# Mutational analysis of a minibinder against LolD

The target is the lipoprotein-releasing system ATP-binding protein LolD from Actinomycetes.

Target sequence: MVLHQAPAPPASTIHAEQIVKIPTGSVGQPPILRGVSLDLSGGGLTAVVGPSGAGKTSLLYCLSGLDKPDQGQVWVNGTDLYSLGDEKRTRFLRGTASFVFQQYNLIGYLTVEENVRLPHALAKRRIDADAVTDILARFGLTEKRSARVSTLSGGEQQRAALCRAILMRPSVIFADEPTGALDTANTGIVLRVLRELATQDCSVVMVTHDVESAALADRIVFMRDGMIAHVTGRLGVDEILHTMARLGGR

Starting binder sequence: MKKEEVIKYLESLNEKNWKDYTPKEILFTIKFYLGLIDKESLKEVLKEFAKTEDSRKLAKYLMKKVEE

Co-folded model of the target and the binder:
Amino acid sequence: MVLHQAPAPPASTIHAEQIVKIPTGSVGQPPILRGVSLDLSGGGLTAVVGPSGAGKTSLLYCLSGLDKPDQGQVWVNGTDLYSLGDEKRTRFLRGTASFVFQQYNLIGYLTVEENVRLPHALAKRRIDADAVTDILARFGLTEKRSARVSTLSGGEQQRAALCRAILMRPSVIFADEPTGALDTANTGIVLRVLRELATQDCSVVMVTHDVESAALADRIVFMRDGMIAHVTGRLGVDEILHTMARLGGR
Amino acid sequence: MKKEEVIKYLESLNEKNWKDYTPKEILFTIKFYLGLIDKESLKEVLKEFAKTEDSRKLAKYLMKKVEE
Repeated sequence: MVLHQAPAPPASTIHAEQIVKIPTGSVGQPPILRGVSLDLSGGGLTAVVGPSGAGKTSLLYCLSGLDKPDQGQVWVNGTDLYSLGDEKRTRFLRGTASFVFQQYNLIGYLTVEENVRLPHALAKRRIDADAVTDILARFGLTEKRSARVSTLSGGEQQRAALCRAILMRPSVIFADEPTGALDTANTGIVLRVLRELATQDCSVVMVTHDVESAALADRIVFMRDGMIAHVTGRLGVDEILHTMARLGGR
Repeated sequence: MKKEEVIKYLESLNEKNWKDYTPKEILFTIKFYLGLIDKESLKEVLKEFAKTEDSRKLAKYLMKKVEE
């Protein structure tokens, strides 16, 4: 039998089954996540939205390998993430995923360029000097290349964090309130970048409380009280607001 | 070498308001961006870092999560 060209595999996939997360050290408190299942395939931009305390950040951390759930399983690109020991999981994530945090999570005593190159250095991977120069220019950081990141504005720090994330060419990007500390202009820049990165080959999962940010997504996951309440395709701002009112209206 | 870079990172947080970060965020940076993943090595670094009252507070803040 001749093996014909197989269908292209899904570009990136995130699959979670029955994720339970219990607050550490909290007696009598309800679980943060109450058996959440989710299947994100085909790449694109997914926004996770909901009120404060809905479990959005906890879900993102469980999906991304940052916080092992108390129950359930997570697969990223077919790999059972929490079946791996810490070392193997970290190596897998370094080769597969990038992270964008609200508070940037840069190494403060390093320069912009040093932060941007850091994942390649840890992976012992060579990177083209032109690629670094080009991405810094794309994000308006050419003149800050040698500056310590601690001297940058928040917008500049987030743009540096994006450069760091992009250069590894990840198949998944996890973003936790990536614009929550930014002014309007820098918010627009960051969201446009995340929108552009969200291709069939790269899944971007963004937690946000901002409705305008969620309106850019291809898929919107609505969370409430540690559960997924609704999943939908792209919606306009008014539709998102209506959906949130309907799900939270009582 | 990794240990020295981790201590330098922790010192940089100690000069800032480190309470603005969760233990998970700090430990993620140490593991993912500074490459110190081994639990026992992390404990050793935290003990070495904890030389002042302020650094002991940060070390205690992180140690609870390292034990997880």

All structures and outcomes here are computed, and none has been tested experimentally.

## Round 1: Phe32Glu + Tyr33Val

In binder helix 2, Phe32 rests against target Leu93, Arg94 and Phe99, while Tyr33 hydrogen-bonds to target Arg164. Replacing both is expected to reduce affinity sharply, so the starting design remains the parent. No reliable binding pose emerges. Putting a carboxylate against a largely nonpolar patch is probably costly, although losing the tyrosine may also contribute.

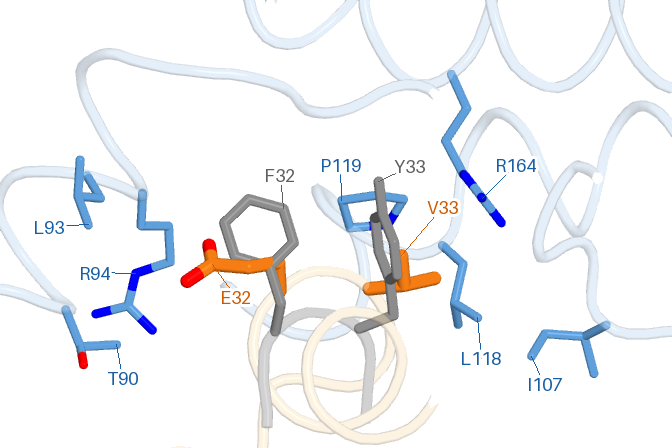
Phe32Glu + Tyr33Val near target Leu93, Arg94 and Arg164, with old side chains gray, new ones orange and target residues blue. In every panel, a dashed line is a polar contact in that particular model; only those that persist from model to model count as bonds in the text.

## Round 2: Gly35Tyr

Gly35, in a binder loop, only grazes target Arg94 and Leu122. With tyrosine, the modelled interaction gets weaker, and the parent stays. The ring lies against both residues, but binder Lys31 loses its backbone hydrogen bond to target Arg94, suggesting that added bulk disturbs the neighboring backbone.

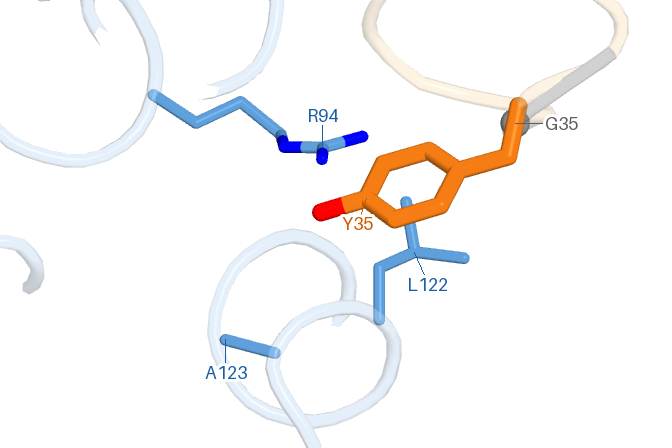
Gly35Tyr beside target Arg94, Leu122 and Ala123.

## Round 3: Tyr33Trp

Tyr33 in binder helix 2 both touches and hydrogen-bonds to target Arg164. Tryptophan is expected to hurt and is not kept. It reaches target Leu118, Pro119 and Met168 and hydrogen-bonds to Asn105 instead of Arg164. The wider contact apparently does not repay the cost of fitting a larger ring or losing the hydroxyl.

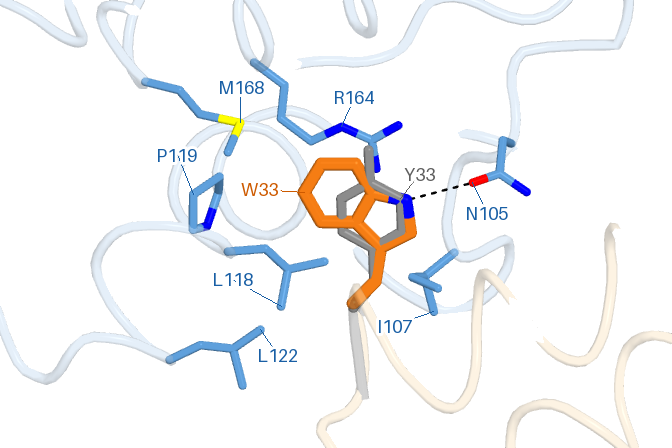
Tyr33Trp among target Asn105, Leu118, Pro119, Arg164 and Met168.

## Round 4: Lys24Arg

Lys24 in binder helix 2 forms a salt bridge with target Asp67 but sits near the like charge of target Lys21. Predicted affinity is essentially unchanged, and the parent stands. Arginine keeps the bridge, touches target Tyr61 and avoids Lys21, so the two cations seem to serve about equally.

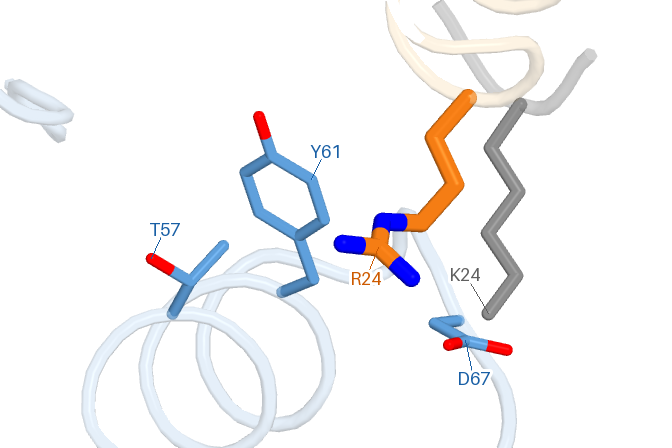
Lys24Arg near target Tyr61 and Asp67.

## Round 5: Lys8Tyr + Leu34Val

Binder Lys8 (helix 1) lies against target Tyr109, and binder Leu34 (helix 2) against target Ile107. The pair is expected to reduce affinity and is dropped. Tyr8 still meets target Tyr109, but binder Glu5 loses a hydrogen bond to that residue, and Val34 scarcely reaches Ile107. Either loss could account for the result.

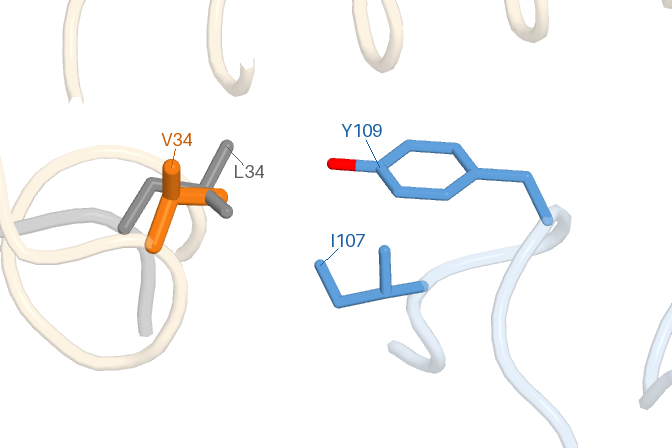
Leu34Val with target Ile107 and Tyr109.

## Round 6: Tyr9Phe + Phe32Lys

Tyr9 in binder helix 1 contacts target Ile107, while binder Phe32 covers target Leu93, Arg94 and Phe99. The modelled interaction gets much weaker, leaving the parent in place. The binder can no longer be placed with confidence. Lysine would bring charge onto nonpolar surface beside target Arg94, a likelier cause than the missing hydroxyl, though the two are not separated.

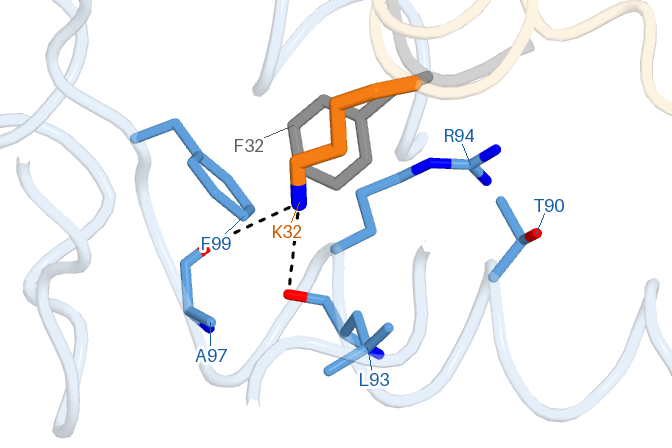
Phe32Lys near target Leu93, Arg94 and Phe99.

## Round 7: Tyr9Val + Glu68Tyr

Binder Tyr9 leans on target Ile107, and the binder's terminal Glu68 lies near the similarly charged target Asp67. These mutations are expected to hurt substantially and are discarded. Tyr68 touches target Thr24, Val9 meets target Tyr109 instead of Ile107, and binder Glu5 loses its backbone hydrogen bond to Tyr109. Poorer seating of helix 1 may outweigh any relief of repulsion.

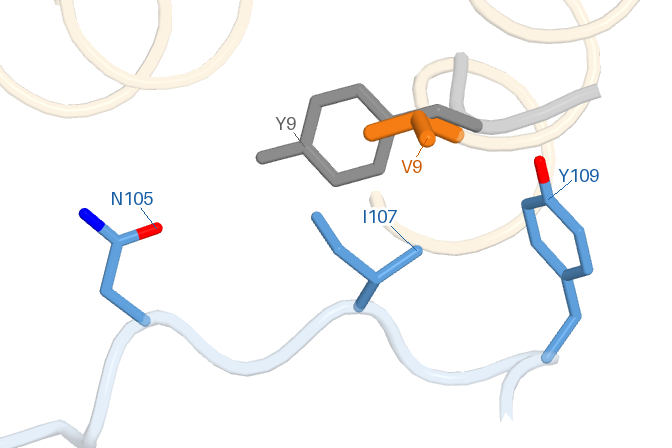
Tyr9Val near target Ile107 and Tyr109.

## Round 8: Lys24Tyr + Phe28Met

In binder helix 2, Lys24 pairs with target Asp67, and Phe28 sits on target Leu66, Phe99 and Phe101. The combination is expected to enhance affinity and becomes the parent. Tyr24 contacts target Tyr61 and Leu66 and hydrogen-bonds to Asp67, while Met28 keeps the old ring's partners and adds target Asn105. Binder Thr22 gains a hydrogen bond to target Tyr61, although backbone bonds to target Arg94 disappear. Better nonpolar coverage and less repulsion from target Lys21 are plausible reasons, but neither mutation can be credited alone.

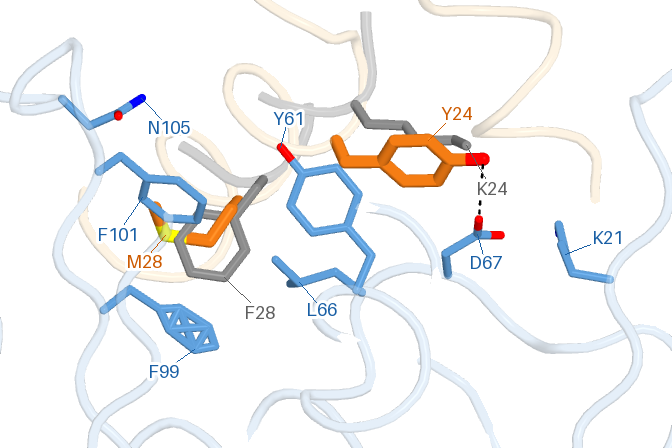
Lys24Tyr + Phe28Met against target Tyr61, Leu66, Asp67, Phe99 and Phe101.

## Round 9: Tyr24Val + Glu25Asn

Binder Tyr24 hydrogen-bonds to target Asp67, and its helix 2 neighbor Glu25 lies against target Phe101. The modelled interaction gets stronger, and both mutations carry forward. Val24 still touches target Tyr61, Leu66 and Asp67 without that bond. Asn25 adds a hydrogen bond to target Asn105, and binder Lys31 regains its backbone bond to target Arg94. A compact nonpolar residue and a neutral amide may together fit this surface more closely.

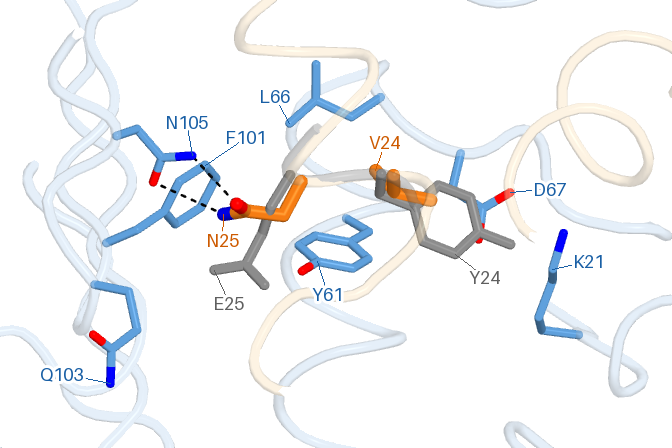
Tyr24Val + Glu25Asn near target Tyr61, Leu66, Asp67, Phe101 and Asn105.

## Round 10: Thr29Ile

Thr29 in binder helix 2 hydrogen-bonds to target Asn105. Isoleucine is expected to reduce affinity greatly, so threonine stays. Ile29 finds no consistent partner, the pose shifts, and binder Phe32 and Ile37 lose contact with target Phe99 and Glu87, respectively. The small hydroxyl-bearing side chain probably helps hold the helix in register.

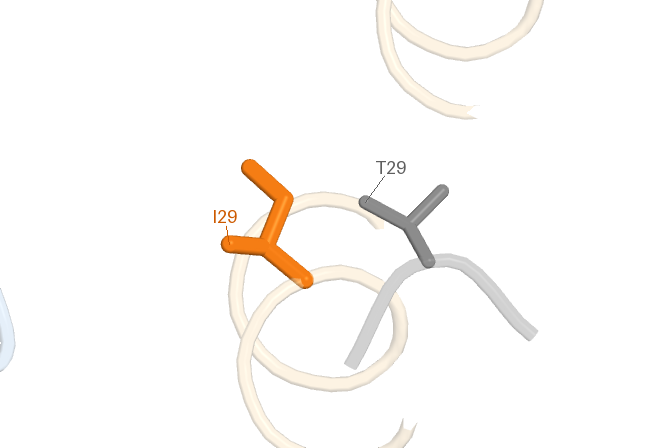
Thr29Ile, with the old binder superimposed on the new pose.

## Round 11: Asp54Ser

Asp54 in binder helix 4 makes no persistent contact with the target. Serine is expected to help, and this variant becomes the parent. Ser54 also lacks a target partner, and binder Asn25 no longer rests on target Phe101. The contacts do not explain the gain.

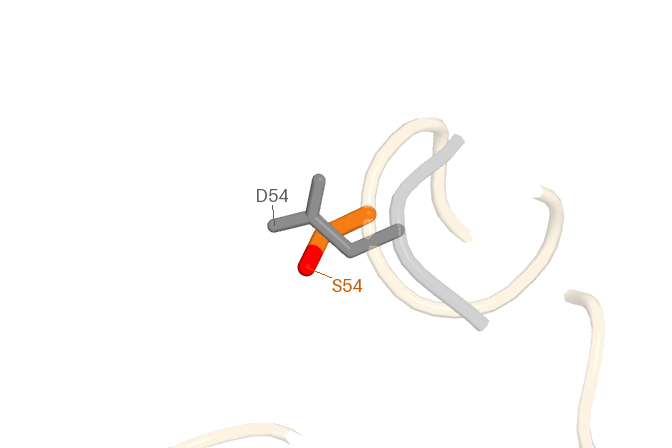
Asp54Ser, with no target residue close enough to show.

## Round 12: Glu5Asp + Lys64Glu

Binder Glu5 (helix 1) makes backbone and side-chain hydrogen bonds to target Tyr109, and binder Lys64 (helix 4) touches target Thr24. The modelled interaction holds about steady, and the parent is retained. Asp5 keeps only the backbone bond, while Glu64 still meets Thr24. Unless their effects cancel, neither the side-chain bond nor the charge at position 64 seems important.

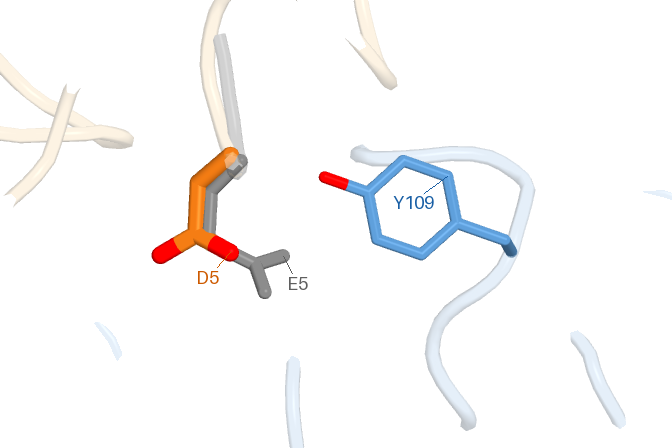
Glu5Asp beside target Tyr109.

## Round 13: Tyr9Ile + Phe32Val

Binder Tyr9 contacts target Ile107, and binder Phe32 now spans target Leu66, Thr90, Leu93, Arg94 and Phe99. Removing both rings is expected to hurt severely, and the variant is set aside. It yields no dependable pose. Valine is nonpolar but probably too short for this patch, although Ile9 may share responsibility.

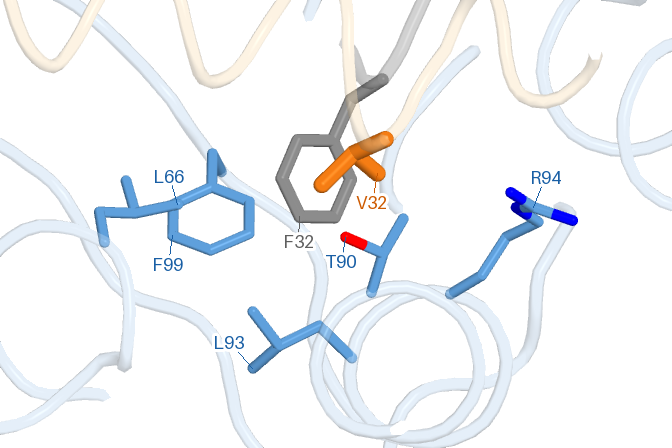
Phe32Val among target Leu66, Thr90, Leu93, Arg94 and Phe99.

## Round 14: Met28Glu + Lys64Phe

Binder Met28 nestles against target Leu66, Phe99, Phe101 and Asn105, while binder Lys64 touches target Thr24. The modelled interaction becomes far weaker, so neither mutation is kept. Glu28 hydrogen-bonds to Asn105 but loses Phe99, and Phe64 only brushes Thr24. Burying a charge among nonpolar residues is the likely, though not isolated, penalty.

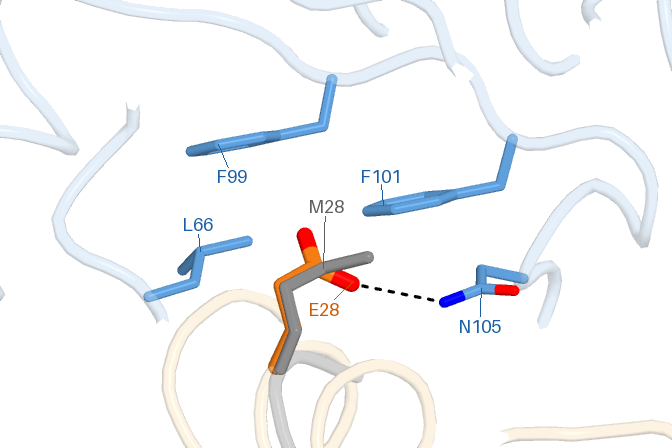
Met28Glu against target Leu66, Phe99, Phe101 and Asn105.

## Round 15: Tyr9Phe + Val24Lys

Binder Tyr9 meets target Ile107, and binder Val24 meets target Tyr61, Leu66 and Asp67. This pair is expected to reduce affinity markedly, and the parent stays. Phe9 keeps Ile107 and adds target Tyr109. Lys24 restores the Asp67 salt bridge but gives up Leu66, while binder Thr22 parts from Tyr61. The bridge appears not to make up for the lost packing, though Phe9 may also matter.

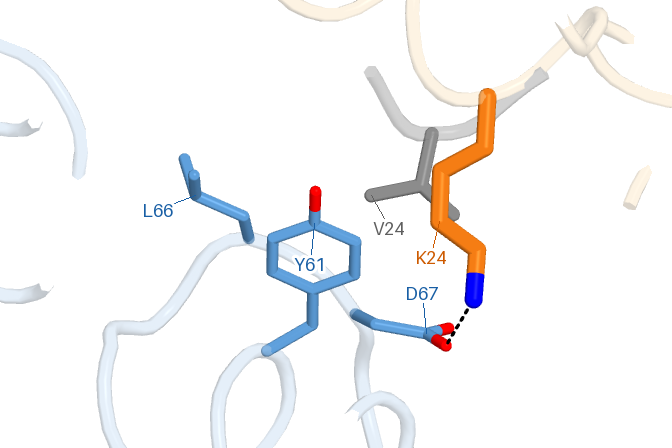
Val24Lys near target Tyr61, Leu66 and Asp67.

## Round 16: Thr22Ile + Gly35Gln

In the binder's loops, Thr22 hydrogen-bonds to target Tyr61, and Gly35 lightly touches target Arg94 and Leu122. The mutations are expected to hurt considerably and are not adopted. Ile22 touches Tyr61 without the bond. Gln35 hydrogen-bonds to the backbone of target Pro119 and Ala123, but binder Asn25 and Lys31 lose their bonds to target Asn105 and Arg94, respectively. As in round 2, a side chain at position 35 may displace existing contacts, here alongside the loss of the Thr22 hydroxyl.

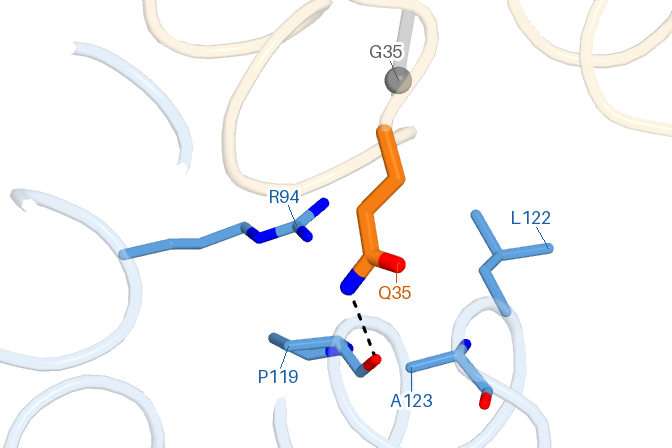
Gly35Gln beside target Arg94, Pro119, Leu122 and Ala123.

## Best design and target preferences

The best design carries Lys24Val + Glu25Asn + Phe28Met + Asp54Ser. Its interface is confidently predicted, and its modelled interaction is much stronger than that of the starting design.

Final binder sequence: MKKEEVIKYLESLNEKNWKDYTPVNILMTIKFYLGLIDKESLKEVLKEFAKTESSRKLAKYLMKKVEE

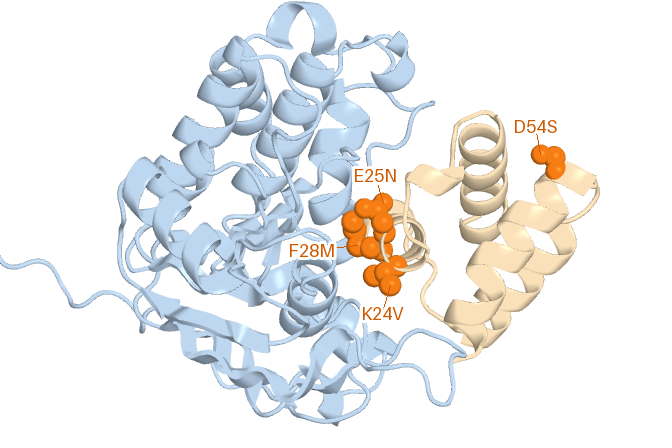
The final complex, with the target pale blue, the binder pale orange and side chains that differ from the start as orange spheres.

The predictions favor an interface carried by binder helix 2, with uncharged, nonpolar side chains over target Tyr61, Leu66, Leu93, Phe99 and Phe101: compact Val24, flexible Met28 and aromatic Phe32. Beside these, they favor small polar residues, with binder Asn25 and Thr29 hydrogen-bonding to target Asn105 and binder Thr22 to target Tyr61. Binder Tyr9, Tyr33 and Leu34 cover target Ile107, and binder Ser54 is preferred for reasons the contacts do not reveal.

The predictions disfavor isoleucine at binder position 29, tryptophan at 33 and bulk in place of Gly35. Less certainly, because the evidence comes from paired mutations, they disfavor charge at 24, 28 or 32 and smaller side chains at 9, 32 or 34. Added contacts are not expected to help by themselves, particularly when they unsettle the packing and hydrogen bonds of helix 2.